# Fitting a minibinder to molybdenum cofactor guanylyltransferase

How can a binder cover oily side chains without stranding their polar neighbours? This site on molybdenum cofactor guanylyltransferase from Cupriavidus taiwanensis mixes methionines and prolines with histidines and arginines, whose polar groups give up water at a cost. Every structure and binding change discussed here is computed rather than measured at the bench.

Target: MIARDDVTGLILAGGRGSRMGGTDKGLQPLHGTPMAMHTMMRLTPQVGGLMINANRNLAAYESFGVPVYTDSVPDFAGPLAGMLAGLEQCATPWMVTAPCDSPFLPTDLVARLAQAIEAEGAELAIPVTLDPDGRRQTQPVFCLMPVSALDSLVAYLSGGGRKIETWAASHRLAEVLFDDAAAFANINTLDELRAHEAR

Starting binder, 73 residues: MTKFERLHAQFERKFGRFLRRVEAKGGPPSVKDRQRIILTQRLHEIVMSFYNVGDVAQAEEILEIIAEYLDML

A model of the two together, with the target as the first chain:
Amino acid sequence: MIARDDVTGLILAGGRGSRMGGTDKGLQPLHGTPMAMHTMMRLTPQVGGLMINANRNLAAYESFGVPVYTDSVPDFAGPLAGMLAGLEQCATPWMVTAPCDSPFLPTDLVARLAQAIEAEGAELAIPVTLDPDGRRQTQPVFCLMPVSALDSLVAYLSGGGRKIETWAASHRLAEVLFDDAAAFANINTLDELRAHEAR
Amino acid sequence: MTKFERLHAQFERKFGRFLRRVEAKGGPPSVKDRQRIILTQRLHEIVMSFYNVGDVAQAEEILEIIAEYLDML
């Protein structure tokens, strides 16, 4: 049984992905508090400890009260670089990842991913949701993995792989259906952020 | 006493207990204890941000989350 204290949470704030007007997504406020803090709040009780992966604004992220680690591979884009940095620093047998801009992630996320790993004999677990058309959508940036996955990630990146979906699929992977797709939503624009604050 | 007031008082007791344990160790707080203090203070800011916009139910839920965290310390 994967215990809460055996899991470290990694908040992925290091991406070069879409920009909110050229600002750091993790530092955009929601109700006056940085987005990454909302995400950390949701994950904190589900894990034994937290880390943040970030590549800019390090002092701001360090002020959140958890260790902060930069990417260890140069000129890499995407969440796998942050996952690699986290796996290199993880002191527990398990690590779970979450993007910094998912303030509504489920409060039972880690428990349900862990249960699926045990029940299915899987190596990794990720959530899946249903879109409005009823199609399954994987959410691979929310991934529960053993720290031993470091070796496969190094091999994958060294071979030129860059897609998290492909890396995850190369393992015995548990896909766990969550009924509430909105819980995995992120906030992509400044206008959406202002609308949420007005509520 | 409202539910929020009860939960906030609980937060104050649990955090106060943790702070006294840190003080009882003597000397400056360890890096780990300093990080725990900072994280707890930041989580409490989230409570107040929801409370101040009138979302009392969300603020109460977050106080319960913080209580679980403090119990782990």
């Amino acid at each position: 049984m994967i215990a809460r204290d055996d899991v470290t949470g990694l908040i992925l704030a290091g991406g070069r992905g879409s920009r909110m007007g050229g600002t750091d997504k993790g530092l955009q406020p929601l109700h006056g508090t940085p987005m990454a803090m909302h995400t950390m709040m949701r994950l904190t009780p589900q894990v034994g400890g937290l880390m943040i992966n970030a590549n800019r604004n390090l002092a701001a992220y360090e002020s959140f009260g958890v260790p902060v680690y930069t990417d260890s591979v140069p000129d890499f884009a995407g969440p796998l670089a942050g996952m690699l940095a986290g796996l290199e620093q993880c002191a527990t047998p398990w690590m779970v990842t979450a993007p910094c801009d998912s303030p509504f992630l489920p409060t039972d996320l880690v428990a349900r991913l862990a249960q699926a790993i045990e029940a299915e004999g899987a190596e990794l677990a990720i959530p899946v949701t249903l879109d409005p058309d009823g199609r399954r959508q994987t959410q691979p940036v929310f991934c529960l993995m053993p720290v031993s996955a470091l070796d496969s990630l190094v091999a994958y990146l060294s071979g030129g792989g860059r897609k998290i979906e492909t890396w995850a699929a190369s393992h015995r992977l548990a896909e766990v259906l969550f009924d509430d797709a909105a819980a995995f939503a992120n906030i992509n624009t400044l206008d959406e952020l202002r609308a949420h604050e007005a509520r | 006493m409202t539910k929020f007031e009860r939960l906030h008082a609980q937060f104050e007791r649990k955090f106060g207990r943790f702070l006294r344990r840190v003080e009882a160790k003597g000397g400056p707080p360890s890096v780990k204890d300093r990080q725990r203090i900072i994280l707890t203070q930041r989580l409490h800011e989230i409570v107040m941000s929801f409370y101040n916009v009138g979302d009392v139910a969300q603020a109460e839920e977050i106080l319960e989350i913080i209580a679980e965290y403090l119990d782990m310390l």

The binder meets the target through its second helix, which includes positions 35 to 53, and its third, which includes 61 to 72. Each candidate makes mutations in the incumbent, the best binder so far.

## Candidate 1

Q: Binder Gln35 rests on target Gly65, and binder Ile62 on target Met41. Are Gln35→Asn and Ile62→Met neutral for binding?

A: Yes, predicted neutral, so the start remains the incumbent. Both replacements keep their partners, and contact changes elsewhere, including a new salt bridge, bring no net benefit.

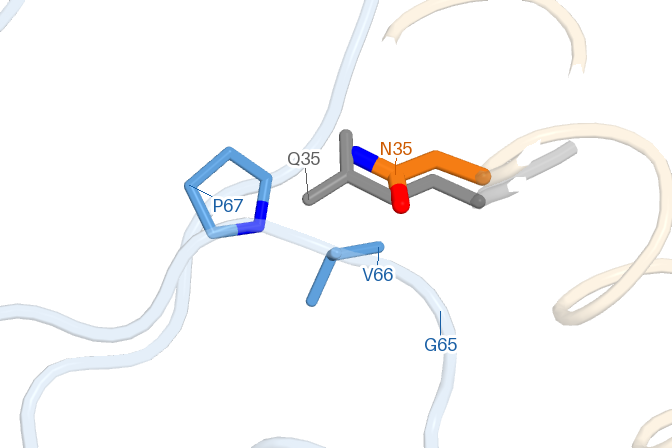
Gln35→Asn, with the old side chain gray, the new one orange, and target Gly65, Val66 and Pro67 blue. These views use one predicted model apiece and draw its polar contacts as dashes; the discussion ignores those that don't recur across predictions.

## Candidate 2

Q: Binder Gln35 and Ile38 both touch target Gly65. Do Gln35→Arg and Ile38→Thr raise predicted affinity?

A: No, predicted affinity is about unchanged, and the incumbent stays. The binder cannot be placed reliably, so contacts offer no explanation.

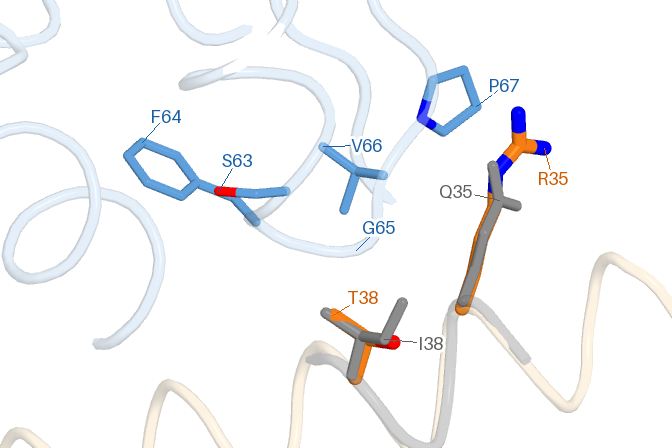
Gln35→Arg and Ile38→Thr beside target Ser63 through Pro67.

## Candidate 3

Q: Binder Phe50 lies against target His31 and His38, and binder Met72 against target Arg4 and Gly48. How do Phe50→Tyr and Met72→Gln affect the bound state?

A: It is predicted to be destabilised, and the pair is dropped. The modelled arrangement is too uncertain to say why.

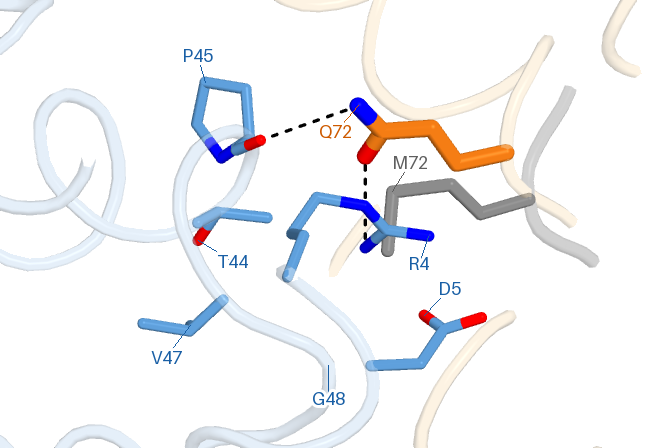
Met72→Gln near target Arg4, Pro45 and Gly48.

## Candidate 4

Q: Binder Phe50 meets those same histidines, and binder Ile62 meets target Met41. Are Phe50→Tyr and Ile62→Asp deleterious?

A: No; they are predicted to be highly advantageous, and this becomes the incumbent. Tyr50 keeps both histidine contacts and adds a hydrogen bond to target His38, while Asp62 still touches target Met41. Satisfying the histidine plausibly helps, but the mutations came together and neighbouring contacts also shift.

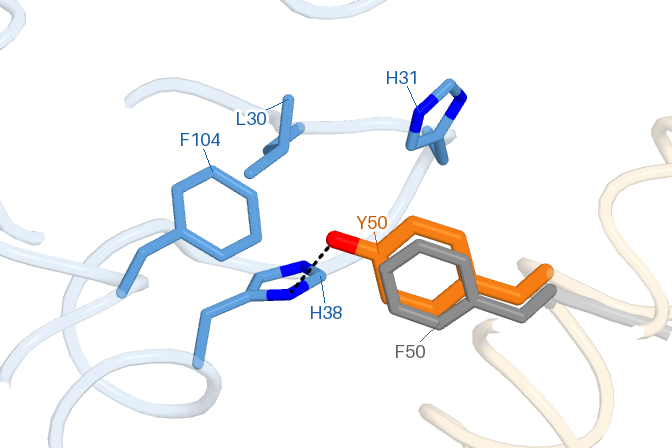
Phe50→Tyr among target Leu30, His31, His38 and Phe104.

## Candidate 5

Q: Binder Glu61 forms a salt bridge with target Arg42, and binder Ile65 covers target Met41 and Pro45. Would Glu61→Gly and Ile65→Val make binding worse or better?

A: Worse, by prediction, so neither is kept. Val65 retains both partners, but the salt bridge goes, as does binder Tyr50's hydrogen bond. Those losses may matter, and glycine may also loosen the helix.

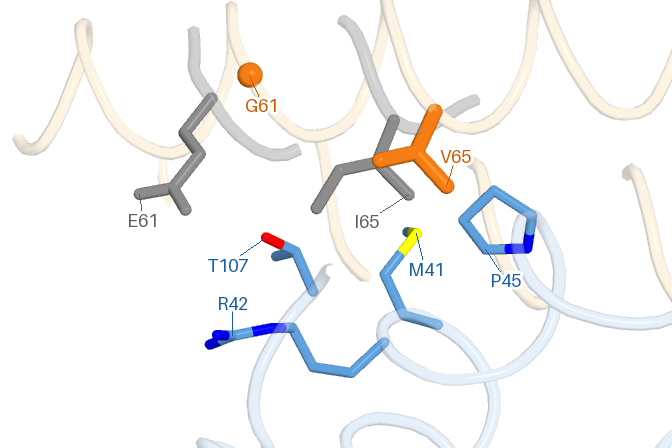
Ile65→Val and Glu61→Gly with target Met41, Arg42 and Pro45.

## Candidate 6

Q: Binder Leu39 touches target Val66, and binder Asp62 touches target Met41. Is binding better after Leu39→Gln and Asp62→Val, or not?

A: It is predicted to be far worse, and the incumbent stands. No dependable geometry emerges, so a penalty for putting an amide against nonpolar surface is only a guess.

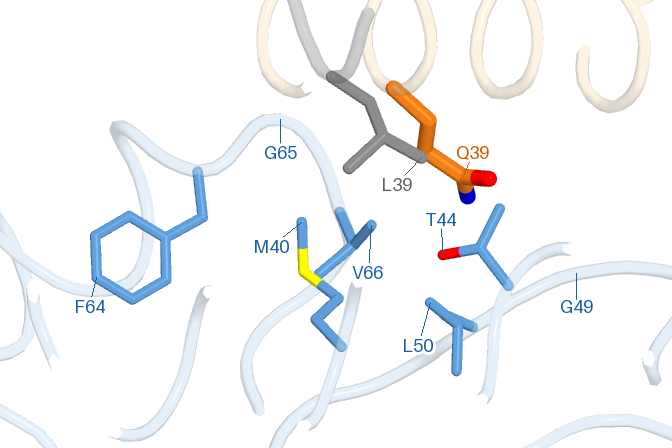
Leu39→Gln near target Met40, Gly65 and Val66.

## Candidate 7

Q: Binder Arg42 lies across target Met37 and Phe64 and hydrogen-bonds to target Ser63. Binder Ser49 touches target His31, and binder Met72 target Arg4 and Pro45. Are Arg42→Thr, Ser49→Gln and Met72→Tyr neutral?

A: No, they are predicted to be strongly detrimental and are discarded. On the target, Thr42 reaches only Met37, Gln49 shifts to Gly32 and Thr33, and Tyr72 keeps only Arg4. Binder Tyr50 also loses its hydrogen bond, perhaps because the larger neighbour at 49 disturbs it.

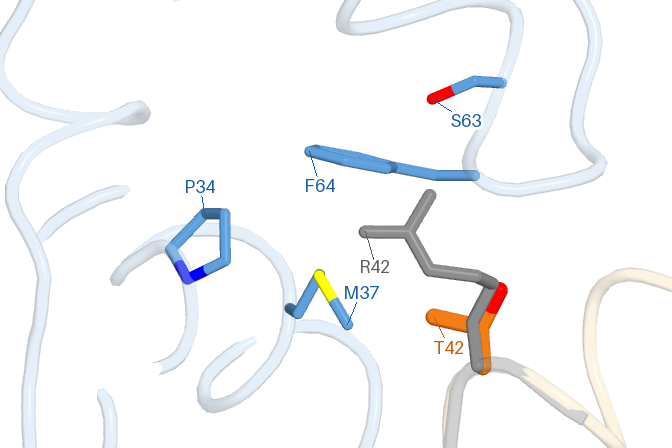
Arg42→Thr beside target Met37, Ser63 and Phe64.

## Candidate 8

Q: Binder Ile65 contacts target Met41 and Pro45, and binder Glu68 shares that proline. Are Ile65→Leu and Glu68→Gln expected to gain affinity?

A: Yes, predicted affinity improves, giving a new incumbent. Leu65 adds target Arg42 to its partners, while Gln68 only grazes the proline. Binder Tyr50 now reaches target Phe104 too. Leucine's shape may fit better, although its effect is not isolated.

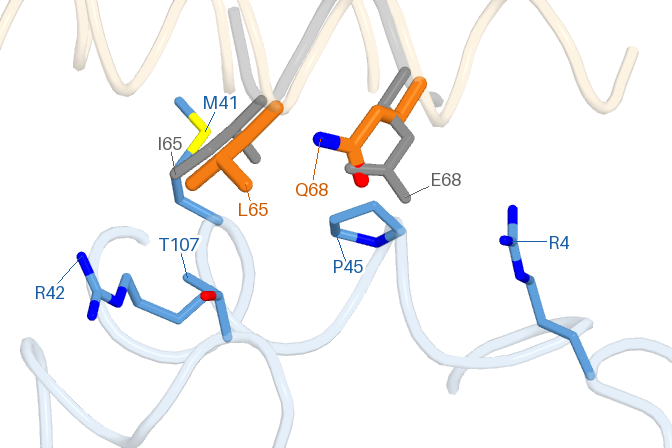
Ile65→Leu and Glu68→Gln with target Met41, Arg42 and Pro45.

## Candidate 9

Q: Binder Ile46 nestles among target Thr33, Met37, His38 and Met41. Binder Val53 touches target His31, and binder Met72 target Arg4 and Pro45. What do Ile46→Asn, Val53→Gln and Met72→Gln do to the bound state?

A: The modelled bound state is destabilised, so the incumbent holds. All three new amides make hydrogen bonds, but Asn46 loses target Met37 and His38, and binder Glu61 loses its salt bridge. The added bonds probably cannot repay the lost nonpolar packing.

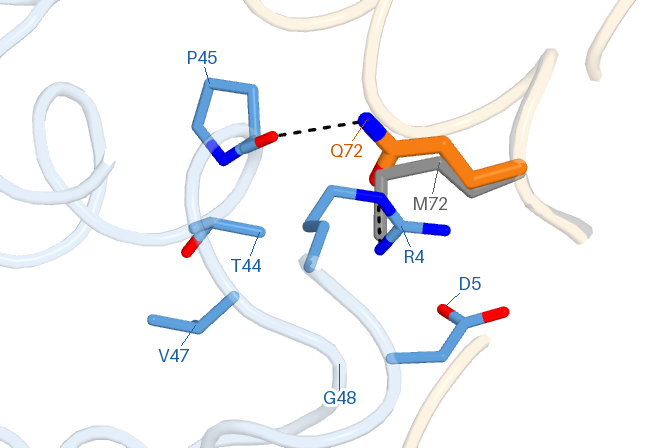
Met72→Gln near target Arg4, Thr44 and Pro45.

## Candidate 10

Q: Binder Gln35 touches target Gly65, and binder Ile46 and Met72 have the partners just described. Are Gln35→Tyr, Ile46→Val and Met72→Gln deleterious?

A: No; a slight advantage is predicted, and all three enter the incumbent. Tyr35 spreads over target Gly65, Val66 and Pro67. Val46 keeps target Met37, His38 and Met41, and Gln72 hydrogen-bonds to target Arg4 and the Pro45 backbone. Since Gln72 also appeared in two losing candidates, staying nonpolar at 46 may matter more than these bonds.

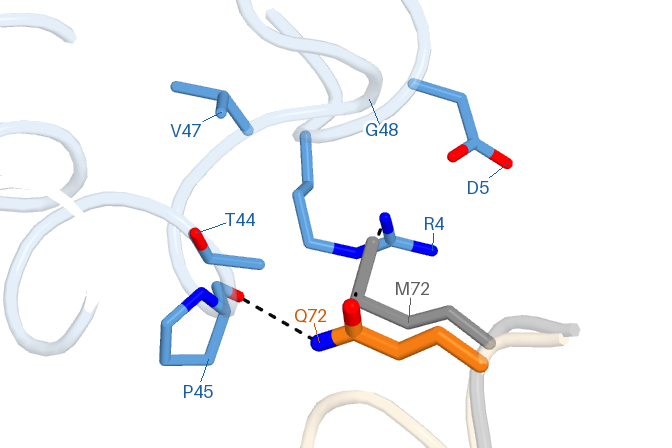
Met72→Gln with target Arg4, Pro45 and Val47.

## Candidate 11

Q: Binder Ile38 touches target Gly65, and binder Gln68 target Pro45. Binder Ser49 sits against target His31 and hydrogen-bonds to target Thr33. Would Ile38→Asn, Ser49→Leu and Gln68→Ile make binding worse or better?

A: Far worse, the prediction says, and none is kept. Asn38 bonds to the backbone of target Ser63, while binder Arg42 loses its bonds to that serine. Ile68 keeps the proline. Leu49 loses the hydrogen bond and shifts to target Gly32 and Thr33, as glutamine did, suggesting that bulk fits poorly here.

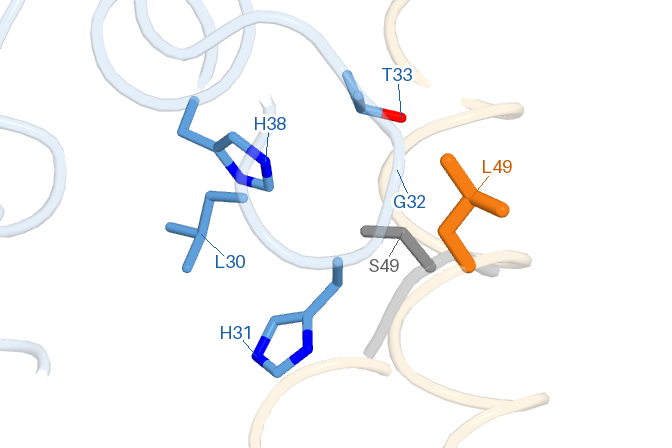
Ser49→Leu beside target His31, Gly32 and Thr33.

## Candidate 12

Q: Binder Arg42 engages target Met37, Ser63 and Phe64, and binder Val53 touches target His31. Is binding better after Arg42→Gln and Val53→Ala, or not?

A: Not better; predicted binding is about unchanged, and the incumbent stays. Both replacements keep their packing partners. The hydrogen bonds to target Ser63 vanish, so they appear dispensable.

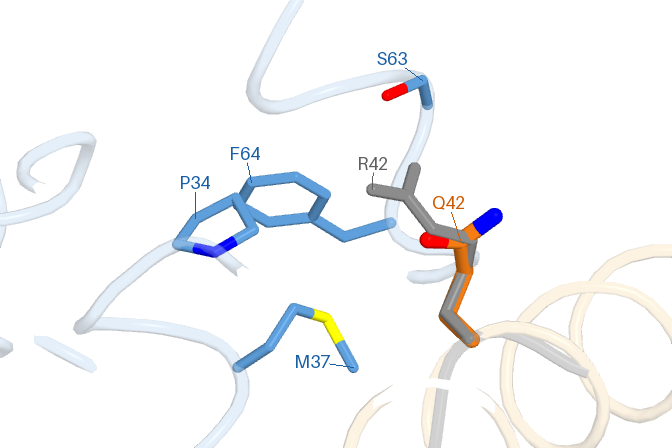
Arg42→Gln beside target Met37, Ser63 and Phe64.

## Candidate 13

Q: Binder Tyr50 contacts target His31, His38 and Phe104, hydrogen-bonding to His38, and binder Tyr69 rests on target Thr44. Are Tyr50→Phe and Tyr69→Met neutral?

A: No, they are computed to be detrimental and are dropped. Both keep their packing partners, but Phe50 cannot make the hydrogen bond. Alongside candidate 4, this points to the missing hydroxyl, though Met69 may contribute.

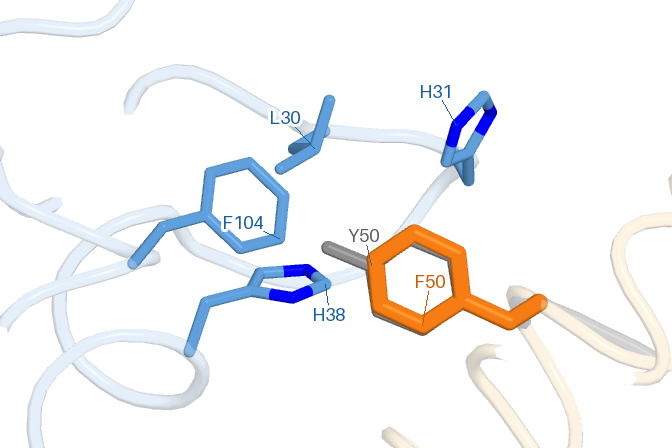
Tyr50→Phe among target His31, His38 and Phe104.

## Candidate 14

Q: Binder Tyr35 covers target Gly65 through Pro67, and binder Arg42 spans target Met37, Ser63 and Phe64. Do Tyr35→Arg and Arg42→Gly gain predicted affinity?

A: No, modelled affinity hardly moves, and the incumbent remains. Arg35 keeps target Gly65 and Pro67, Gly42 merely brushes target Met37, and binder Leu39 leaves the target loop. This end of the interface seems forgiving.

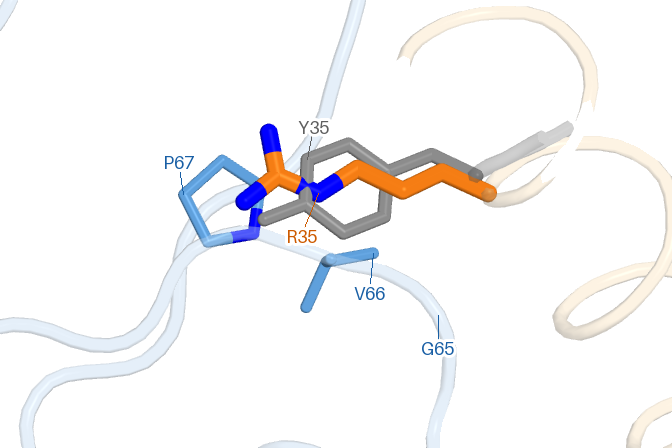
Tyr35→Arg beside target Gly65, Val66 and Pro67.

## Candidate 15

Q: Binder Tyr35 lies along that same loop, and binder Asp62 touches target Met41. How would you characterise the impact of Tyr35→Gln and Asp62→Asn on the bound state?

A: It is essentially unaltered in the prediction, so neither is adopted. Gln35 keeps only target Gly65, and Asn62 keeps target Met41. Apparently neither the ring at 35 nor the charge at 62 is essential.

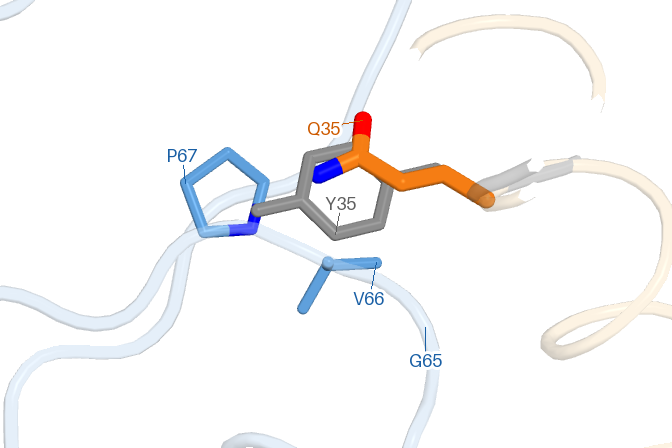
Tyr35→Gln beside target Gly65, Val66 and Pro67.

## Candidate 16

Q: Binder Val53 touches target His31, and binder Gln72 hydrogen-bonds to target Arg4 and the Pro45 backbone. Are Val53→Thr and Gln72→Asp deleterious?

A: Yes, slightly, by prediction, and the incumbent stands. Thr53 gains a hydrogen bond to target His31. Asp72 forms a salt bridge with target Arg4 but loses the proline, whose carbonyl needs a donor. The new polar contacts may not cover the cost of shedding water.

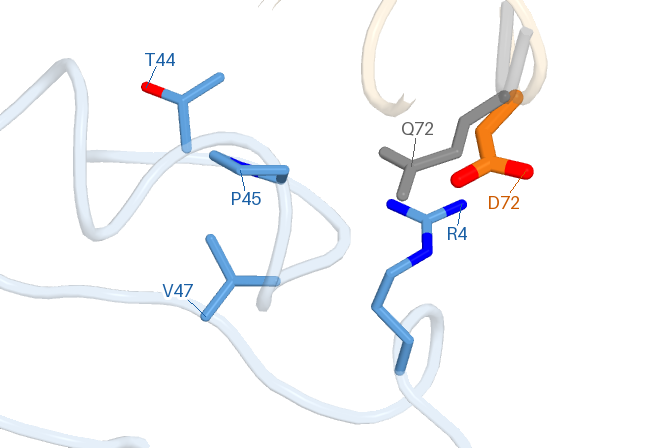
Gln72→Asp near target Arg4 and Pro45.

## Candidate 17

Q: Binder Tyr35 covers target Gly65 through Pro67, and binder Tyr50 bonds to target His38 while touching target His31 and Phe104. Would Tyr35→Gln and Tyr50→His make binding worse or better?

A: Neither, as predicted, so the incumbent stays. Gln35 keeps target Gly65 and Pro67. His50 loses target Phe104 but preserves both histidine contacts and the hydrogen bond, suggesting that another ring with a polar group can serve.

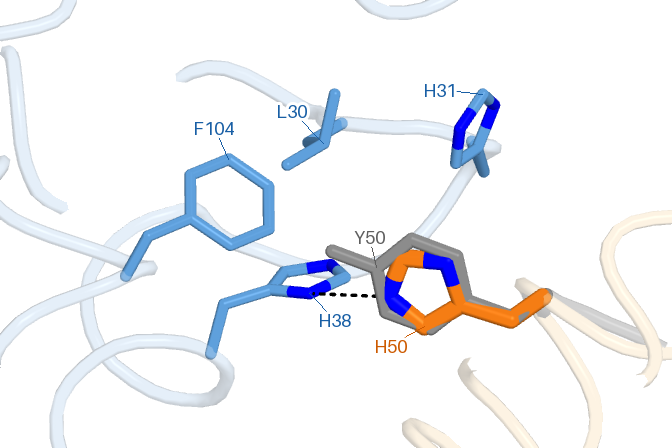
Tyr50→His among target His31, His38 and Phe104.

## What the target wants

The best design overall is candidate 10, predicted to bind far better than the start. It carries Gln35→Tyr, Ile46→Val, Phe50→Tyr, Ile62→Asp, Ile65→Leu, Glu68→Gln and Met72→Gln.

Final binder: MTKFERLHAQFERKFGRFLRRVEAKGGPPSVKDRYRIILTQRLHEVVMSYYNVGDVAQAEEDLELIAQYLDQL

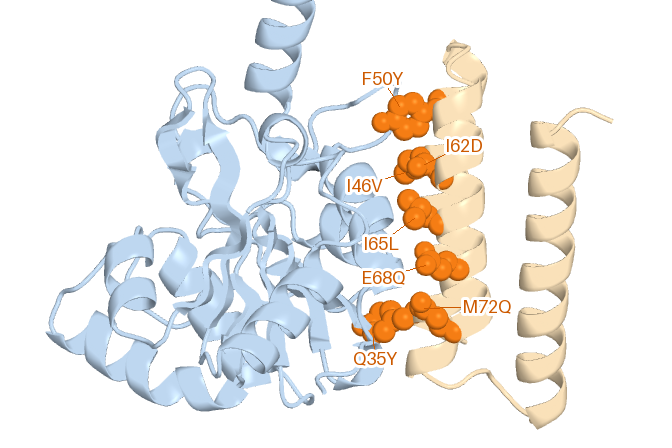
The final complex, with the target pale blue, the binder pale orange and side chains that differ from the start as orange spheres.

Because mutations always came in groups, preferences at single positions are inferences. The predictions favor a nonpolar centre over target Met37, Met41 and Pro45, supplied by binder Leu43, valine or isoleucine at 46, and leucine at 65. Beside it, they favor a ring at binder position 50 that can hydrogen-bond to target His38, either tyrosine or histidine.

Around that centre, the favored binders have a small serine at 49, aspartate or asparagine at 62, Glu61 paired with target Arg42, and glutamine at 72 to reach target Arg4 and Pro45. Binder position 35 tolerates varied side chains, and position 42 can give up its arginine.

The predictions argue against bulk at binder position 49, polar replacements at 39 or 46, and glycine at 61. Above all, they favor hydrogen bonds that are added while the nonpolar packing stays intact.